# Mutating a helical minibinder against a bacterial DUF4259 protein

The surface this binder covers is an acidic patch on a bacterial DUF4259 domain-containing protein. Aspartates and glutamates from helices and neighboring loops surround an exposed tyrosine and leucine, and the 94-residue minibinder faces them with its first two helices and a loop.

Target: MGTWSVDAFGNDDAADWVIELTKSDDLSLVEAAINGVSAESDYLDAADAAIALAAIEVIARLNGNWGDRNAYTEPVDDWVAQVNVQPEPTLLAQARAAIDRILSEDSEMLELWQDSGDYEDWLGSVENLRSRIGE

Starting binder: SEDKKQLLALGYQLRAILSAQGDREGAAALKEMKKLMHAVLKGKLDDQDPAVVAQKRAIRAKVGAHVEGSPEARELHRQIWAKFDEMVAKLRAQ

This is the structural model for those sequences.
């Protein structure tokens, strides 16, 4: 399944979400994805986490801090260039909190990757994303 | 644990089928099922509590309705509950 790729966009959940993103012209879907993860105090579903990581990657690119560019990122890169909206500091802070939540206890995505042979690569990709949104 | 890995893998596979069908309500029901199972397995809920028994029955029926049209999804749903029940039985034997 594409969800287990280490890249933020290399999974089916992110790909489906990007389709919806390209139909929009503002940050509402990005904000919803991030807030849903930050607000989850019980058990964070891996699909929700995957969508949030994709949304955070969008924020990083809007903020000028590009990650890898490839076939998976092309629709996002086009959307980012078209919309060209500067993320507010509050949204950047929420993105950082969402990463913390994904990397915390009771996170399905963390559990799945911790038991895989690719955990260190995945964690590296998440830490790279964290650095690209600051702090 | 190996049991938790197997449970997660089954849940992921079922979600993939529901998502491919565009069944947002089924996917949401499965998410609630996973939360309930997680709470029981972490000891936050007693699986013998009548309220929890009722919750398990209700969510099993709800997800069941969304897998009815797909033999593959029905089998995954059955396997998820079988694995969950096995894990609960192991916890009670400790």
């Amino acid at each position: 399944m594409g969800t287990w790729s280490v890249d933020a966009f290399g999974n089916d959940d992110a790909a489906d979400w990007v389709i919806e993103l390209t139909k929009s012209d503002d940050l509402s879907l990005v904000e919803a994805a991030i807030n849903g993860v930050s607000a989850e105090s019980d058990y964070l579903d891996a699909a929700d986490a995957a969508i949030a990581l994709a949304a955070i990657e969008v924020i990083a690119r809007l903020n000028g801090n590009w990650g890898d560019r490839n076939a998976y990122t092309e629709p996002v890169d086009d959307w980012v260039a078209q919309v060209n909206v500067q993320p507010e500091p509050t949204l950047l802070a929420q993105a950082r909190a969402a990463i913390d939540r994904i990397l915390s206890e009771d996170s399905e995505m963390l559990e799945l990757w911790q038991d895989s042979g690719d955990y260190e690569d995945w964690l590296g990709s998440v830490e790279n994303l964290r650095s690209r949104i600051g702090e | 644990s190996e049991d938790k890995k197997q449970l997660l893998a089954l849940g992921y596979q079922l979600r993939a089928i529901l998502s491919a069908q565009g069944d947002r309500e089924g996917a949401a029901a499965l998410k609630e099922m996973k939360k309930l199972m997680h709470a029981v397995l972490k000891g936050k809920l007693d699986d013998q509590d009548p309220a929890v028994v009722a919750q398990k029955r209700a969510i099993r029926a709800k997800v069941g309705a969304h897998v009815e049209g797909s033999p593959e999804a029905r089998e995954l749903h059955r396997q998820i509950w079988a694995k969950f029940d096995e894990m609960v039985a192991k916890l009670r034997a400790q």

All structures and binding changes here are computed, not measured in the lab. Each round mutates the template, meaning the best binder so far.

## Round 1: K4I, K34R

K4, on binder helix 1, grazes target Y43 and E111. K34, on helix 2, forms salt bridges with target D45 and E108. In silico, K4I plus K34R should lower affinity sharply.

The variant has no reliable pose, so its contacts are unknown. Arginine keeps the charge but has a broader tip, which might fit poorly between those acids, though K4I could equally be responsible. The template stays.

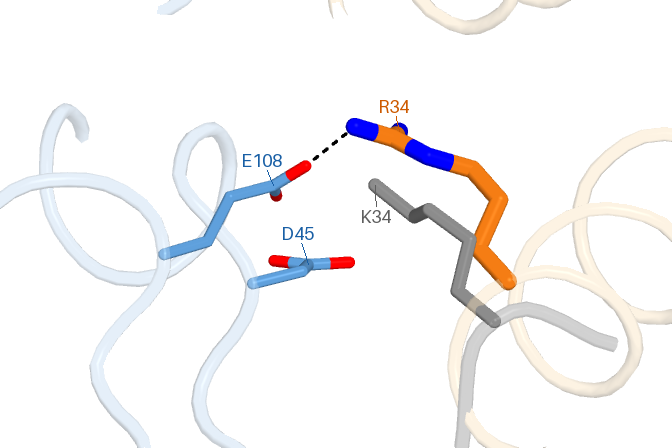
K34R near target D45 and E108, with the old side chain gray, the new one orange and target residues blue. Each close-up shows one of several predicted models, with close polar atoms joined by dashes; a bond that most other predictions lack is treated as absent in the text.

## Round 2: Y12R, K31R, K34H

Y12, on helix 1, rests against target T3. K31, on helix 2, lies along target D45 and pairs with D48, while K34 bridges D45 and E108. Should the binder carry these mutations, its predicted affinity will fall steeply.

No dependable pose emerges. Histidine is shorter than lysine and mostly uncharged, so K34H is a plausible suspect. Nothing is kept.

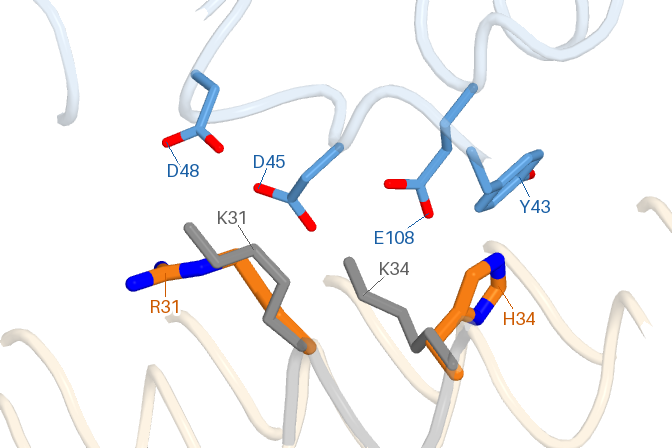
K31R and K34H, laid onto the earlier design's pose, with target Y43, D45, D48 and E108.

## Round 3: R15E, A16V, R24K

R15, on helix 1, pairs with target D13 and touches A47. Binder A16 (helix 1) and R24 (helix 2) make no lasting contact. Given these mutations, the binder is predicted to bind worse.

E15 puts a negative charge beside target D13, and repulsion likely contributes. V16 only brushes target D12, and K24 stays out of contact. The template stands.

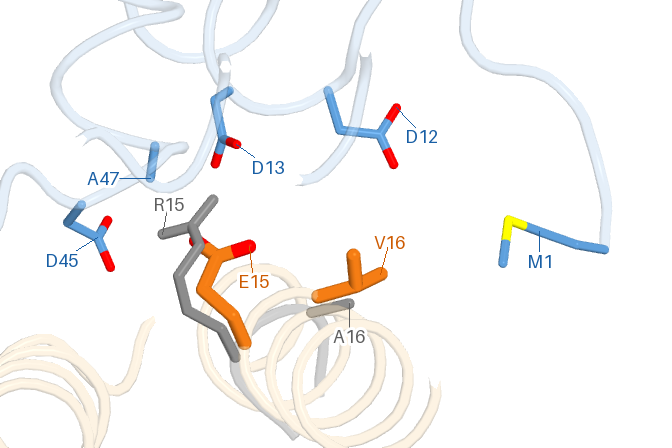
R15E and A16V near target M1, D12, D13, D45 and A47.

## Round 4: K5Q, L8R, K31I

On helix 1, K5 lies against target D115, and L8 against target E108 and L112. K31 engages target D45 and D48. Flag on this trio: predicted affinity loss.

R8 keeps leucine's contacts and adds salt bridges to target E111 and D115, but Q5 and I31 hardly reach their partners. Losing the lysines may outweigh the new pairing, so the template is unchanged.

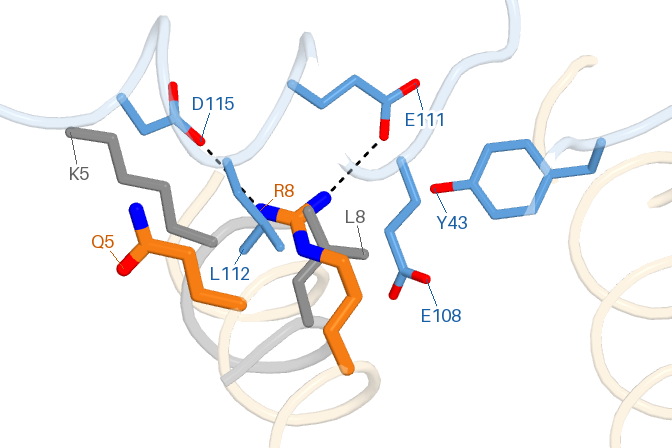
L8R and K5Q with target Y43, E108, E111, L112 and D115.

## Round 5: K5E, L8I, K35R

K5 touches target D115, L8 sits on target E108 and L112, and K35, on helix 2, pairs with target E40. As far as predicted binding goes, this set is about neutral.

I8 preserves the packing. R35 keeps target E40 and also leans on D42, and binder Y12 gains a hydrogen bond to target D13. Those gains may offset placing E5 beside the like-charged target D115. None is carried forward.

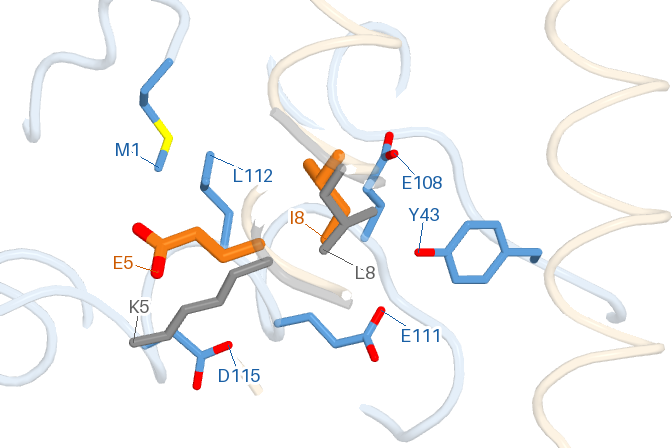
L8I and K5E with target M1, Y43, E108, E111, L112 and D115.

## Round 6: K5Y, R15K, K34H

The outgoing K5 contacts target D115, R15 pairs with target D13, and K34 with target D45 and E108. In silico, these mutations should weaken binding greatly.

The pose is too uncertain to read. Every variant replacing K34 so far has behaved this way, which suggests the lysine matters, although it never changes alone. The template stays.

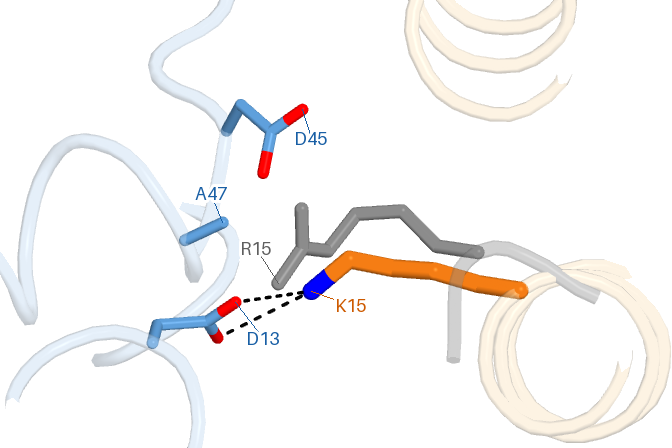
R15K near target D13, D45 and A47.

## Round 7: K4R, K31R, A61E

K4 skims target Y43 and E111, K31 engages target D45 and D48, and A61, on helix 3, has no stable contact. With this set, the binder's affinity is expected to fall.

R4 hydrogen-bonds to target Y43 and pairs with E111, R31 keeps the target D48 salt bridge, and E61 stays clear. These favorable-looking contacts don't explain the loss. The set is dropped.

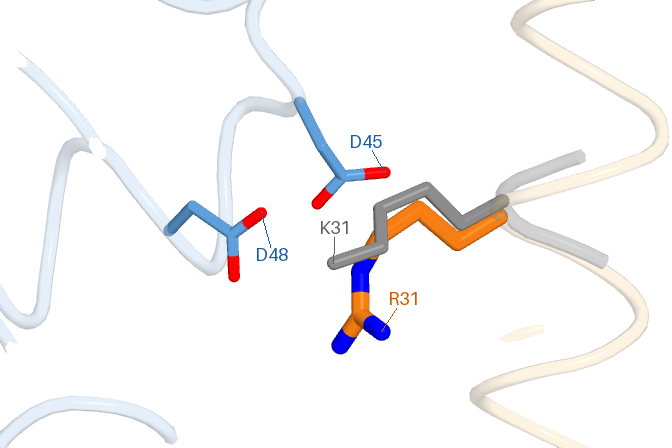
K31R with target D45 and D48.

## Round 8: Y12R, H38Y

Y12 touches target T3. H38, on helix 2, sits against target Y43 and D106 and hydrogen-bonds to the latter. If the binder is given both mutations, it is predicted to bind less well.

R12 reaches target E108 and L112, but Y38 keeps only target Y43. Binder L8 shifts from target L112 to Y43, and binder K31 loses its packing against target D45. The larger ring may be pushing the helices out of place. Neither mutation is kept.

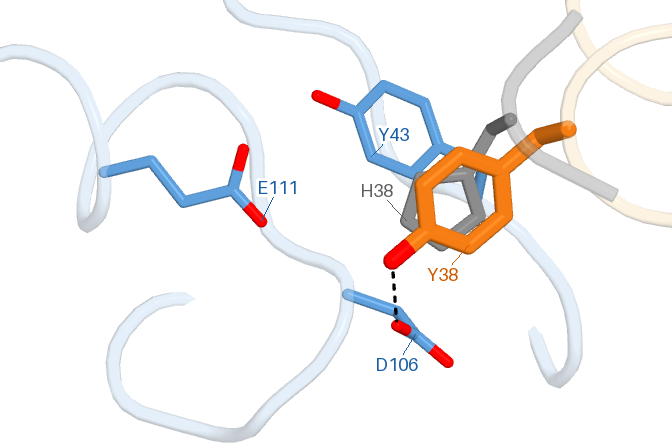
H38Y with target Y43, D106 and E111.

## Round 9: K4P, K5R, K31Y

K4 lightly contacts target Y43 and E111, K5 meets target D115, and K31 pairs with target D48. Flag on these mutations: a large predicted affinity loss.

There is no trustworthy pose. Proline may disturb the start of helix 1, and tyrosine cannot replace K31's salt bridge. The template holds.

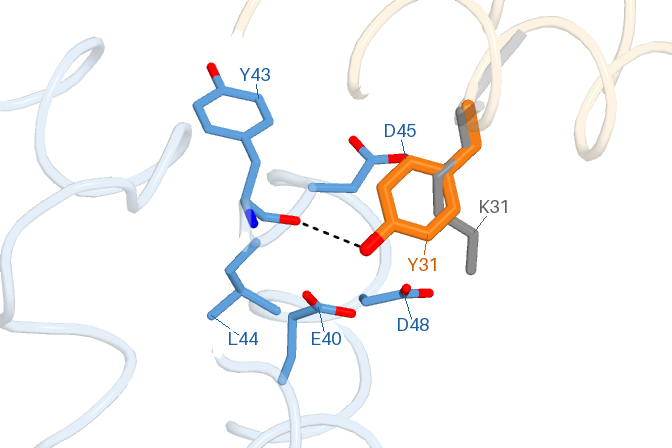
K31Y near target E40, Y43, L44, D45 and D48.

## Round 10: K5N, Y12H, R15N

Along helix 1, K5 touches target D115, Y12 target T3, and R15 target D13 and A47. For modelled binding, this combination is detrimental.

N5 just reaches target D115, H12 grazes target L112, and N15 loses steady contact. Shorter side chains probably leave this helix loosely seated. Nothing carries over.

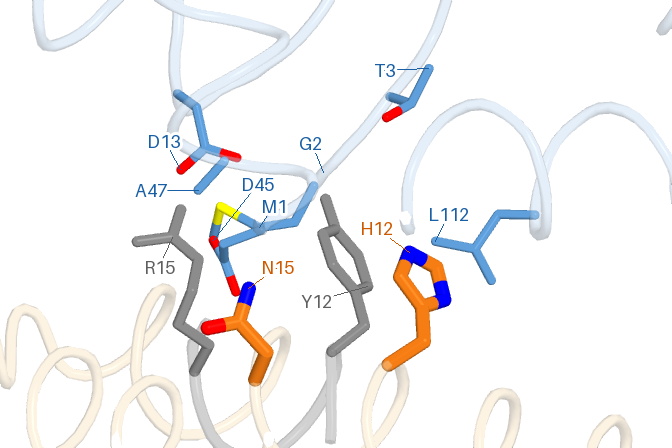
Y12H and R15N with target M1, G2, T3, D13, D45, A47 and L112.

## Round 11: Y12R, K35R

Y12 rests on target T3, and K35 pairs with target E40. In silico, Y12R plus K35R should raise affinity.

R12 lays its long side chain against target L112, while R35 keeps the target E40 salt bridge and adds contact with D42. Arginine offers both positive charge and packing surface, which plausibly suits this patch. Each mutation has appeared in a set that didn't improve, and neither is tested alone, so they share the credit. This becomes the template.

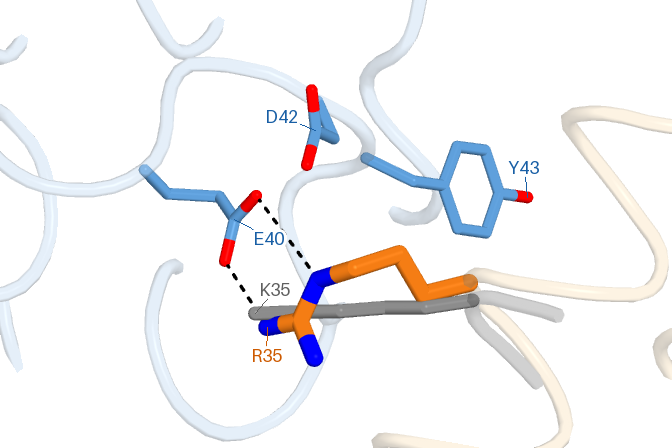
K35R with target E40, D42 and Y43.

## Round 12: L8Q, K42E

L8 sits on target E108 and L112, and K42, on helix 2, pairs with target E105 and D106. Should the binder carry this pair, its computed affinity will drop.

Q8 keeps the packing and adds hydrogen bonds to target Y43 and E111, but E42 has no lasting contact. Reversing a charge that faces acids is the likelier cost. The round 11 template stays.

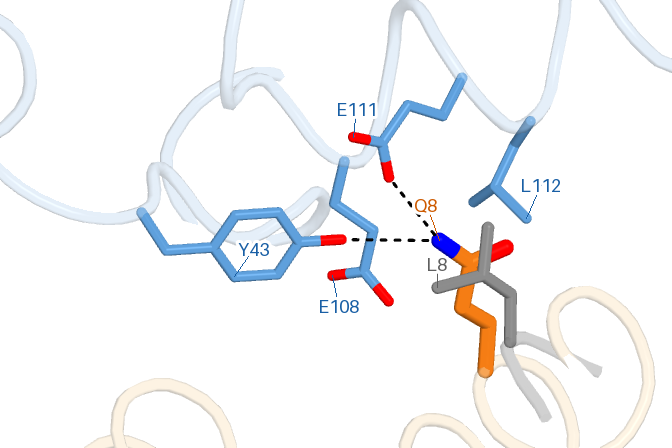
L8Q with target Y43, E108, E111 and L112.

## Round 13: L8K, K31R

L8 contacts target E108 and L112, and K31 contacts target D45 and D48. Given these mutations, the binder is expected to bind much worse.

No credible pose is available to explain why. Added positive charge evidently doesn't guarantee a better prediction, and every set containing K31R has lost ground. Both are discarded.

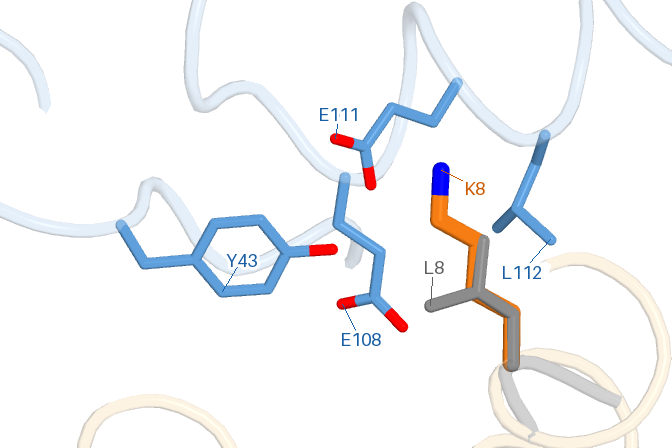
L8K, laid onto the earlier design's pose, with target Y43, E108, E111 and L112.

## Round 14: R12F, R35I

R12 lies against target L112, and R35 engages target E40 and D42. Flag on this pair: affinity predicted to decline.

F12 turns to target W4, and I35 merely brushes target Y43. Binder K4 also loses a salt bridge to target E111 that it makes in the current template. Hydrophobic side chains probably cannot make up for the lost charge pairing, and the arginines remain.

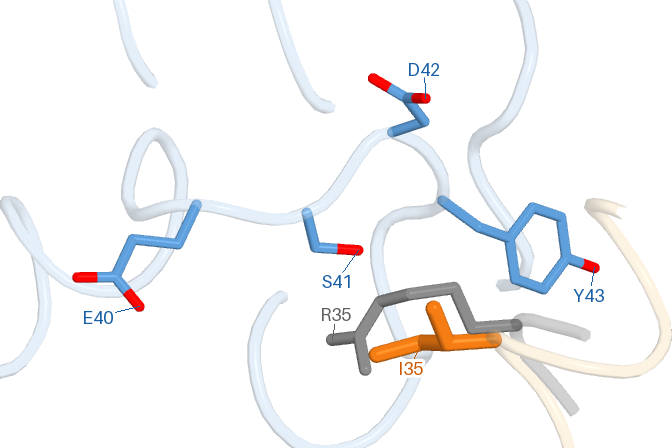
R35I with target E40, S41, D42 and Y43.

## Round 15: L8A, K42E

L8 covers target E108 and L112, and K42 pairs with target E105 and D106. As far as predicted binding goes, these mutations are strongly detrimental.

A8 touches only target L112, E42 is again disengaged, and binder K4 loses target E111. Round 12 differs only in having glutamine at position 8 and fares less badly, which suggests alanine is too small to fill this site. The template stands.

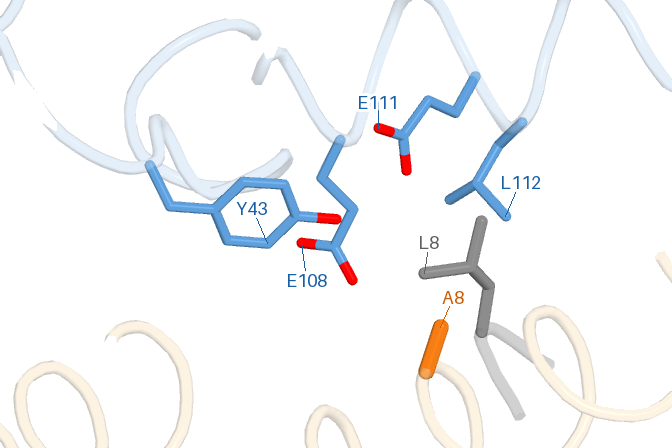
L8A with target Y43, E108, E111 and L112.

## Round 16: R12K, K34M, K42M

R12 touches target L112, K34 bridges target D45 and E108, and K42 bridges target E105 and D106. In silico, this trio should cut affinity severely.

The pose cannot be trusted. Methionine has roughly lysine's length without its charge, so lost salt bridges are a reasonable guess. None is kept.

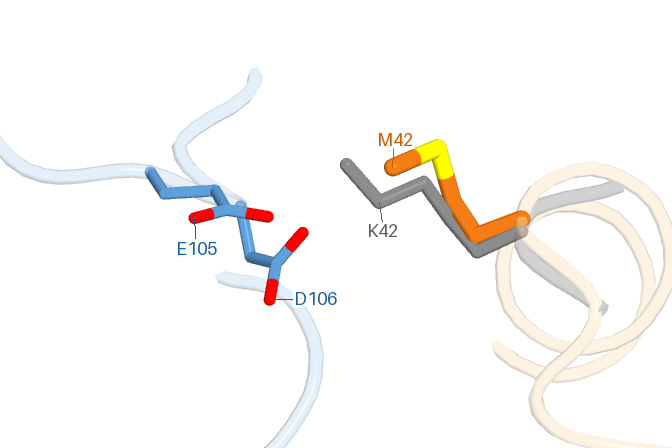
K42M, laid onto the earlier design's pose, with target E105 and D106.

## Round 17: L8M, R15L, K44R

L8 sits on target E108 and L112, R15 pairs with target D13 and touches A47, and K44, in a binder loop, pairs with target D106. Should the binder carry these mutations, its predicted affinity will rise.

The longer, flexible M8 extends its packing to target E111, and R44 pairs with target E105 as well as D106. L15 only grazes target D45 and A47, so the D13 salt bridge appears dispensable here. The new contacts may explain the gain, but no mutation is isolated. All three are kept.

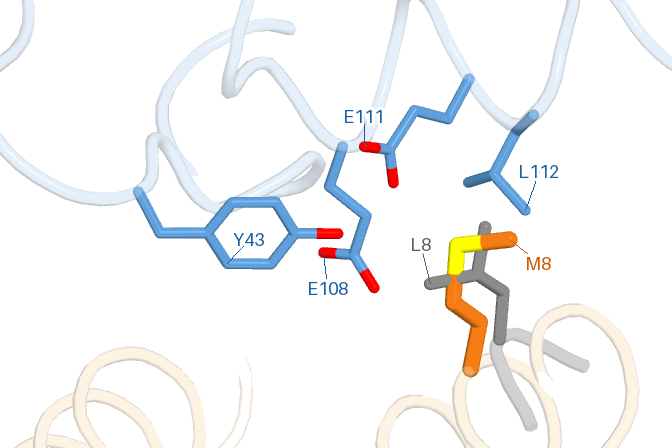
L8M with target Y43, E108, E111 and L112.

## The resulting design

The best design overall carries L8M, Y12R, R15L, K35R and K44R. It is predicted to bind far better than the starting binder, with a confidently modelled interface.

Final binder: SEDKKQLMALGRQLLAILSAQGDREGAAALKEMKRLMHAVLKGRLDDQDPAVVAQKRAIRAKVGAHVEGSPEARELHRQIWAKFDEMVAKLRAQ

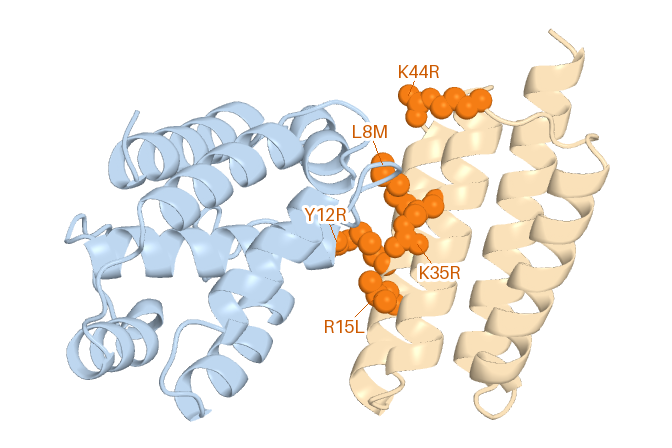
The final complex, with the target pale blue, the binder pale orange and side chains that differ from the start as orange spheres.

## What this target wants

The predictions favor positive charges placed against particular acids. On the binder, that means K31 at target D45 and D48, K34 between D45 and E108, R35 at E40, K42 at E105, and R44 at E105 and D106. Binder H38 adds a hydrogen bond to target D106 while resting against Y43.

On helix 1, they favor long side chains that can pack: M8 across target E108, E111 and L112, and R12 against L112. Binder K4 and K5 lie nearby at target E111 and D115, while position 15 can do without a charge.

They disfavor sets that replace binder K31 or K34, even with arginine, remove the positive charge at 42, shrink position 8 to alanine, put tyrosine at 38 or place glutamate at 15. Because mutations always come in groups, these preferences are inferences, and extra salt bridges alone do not ensure better predicted binding.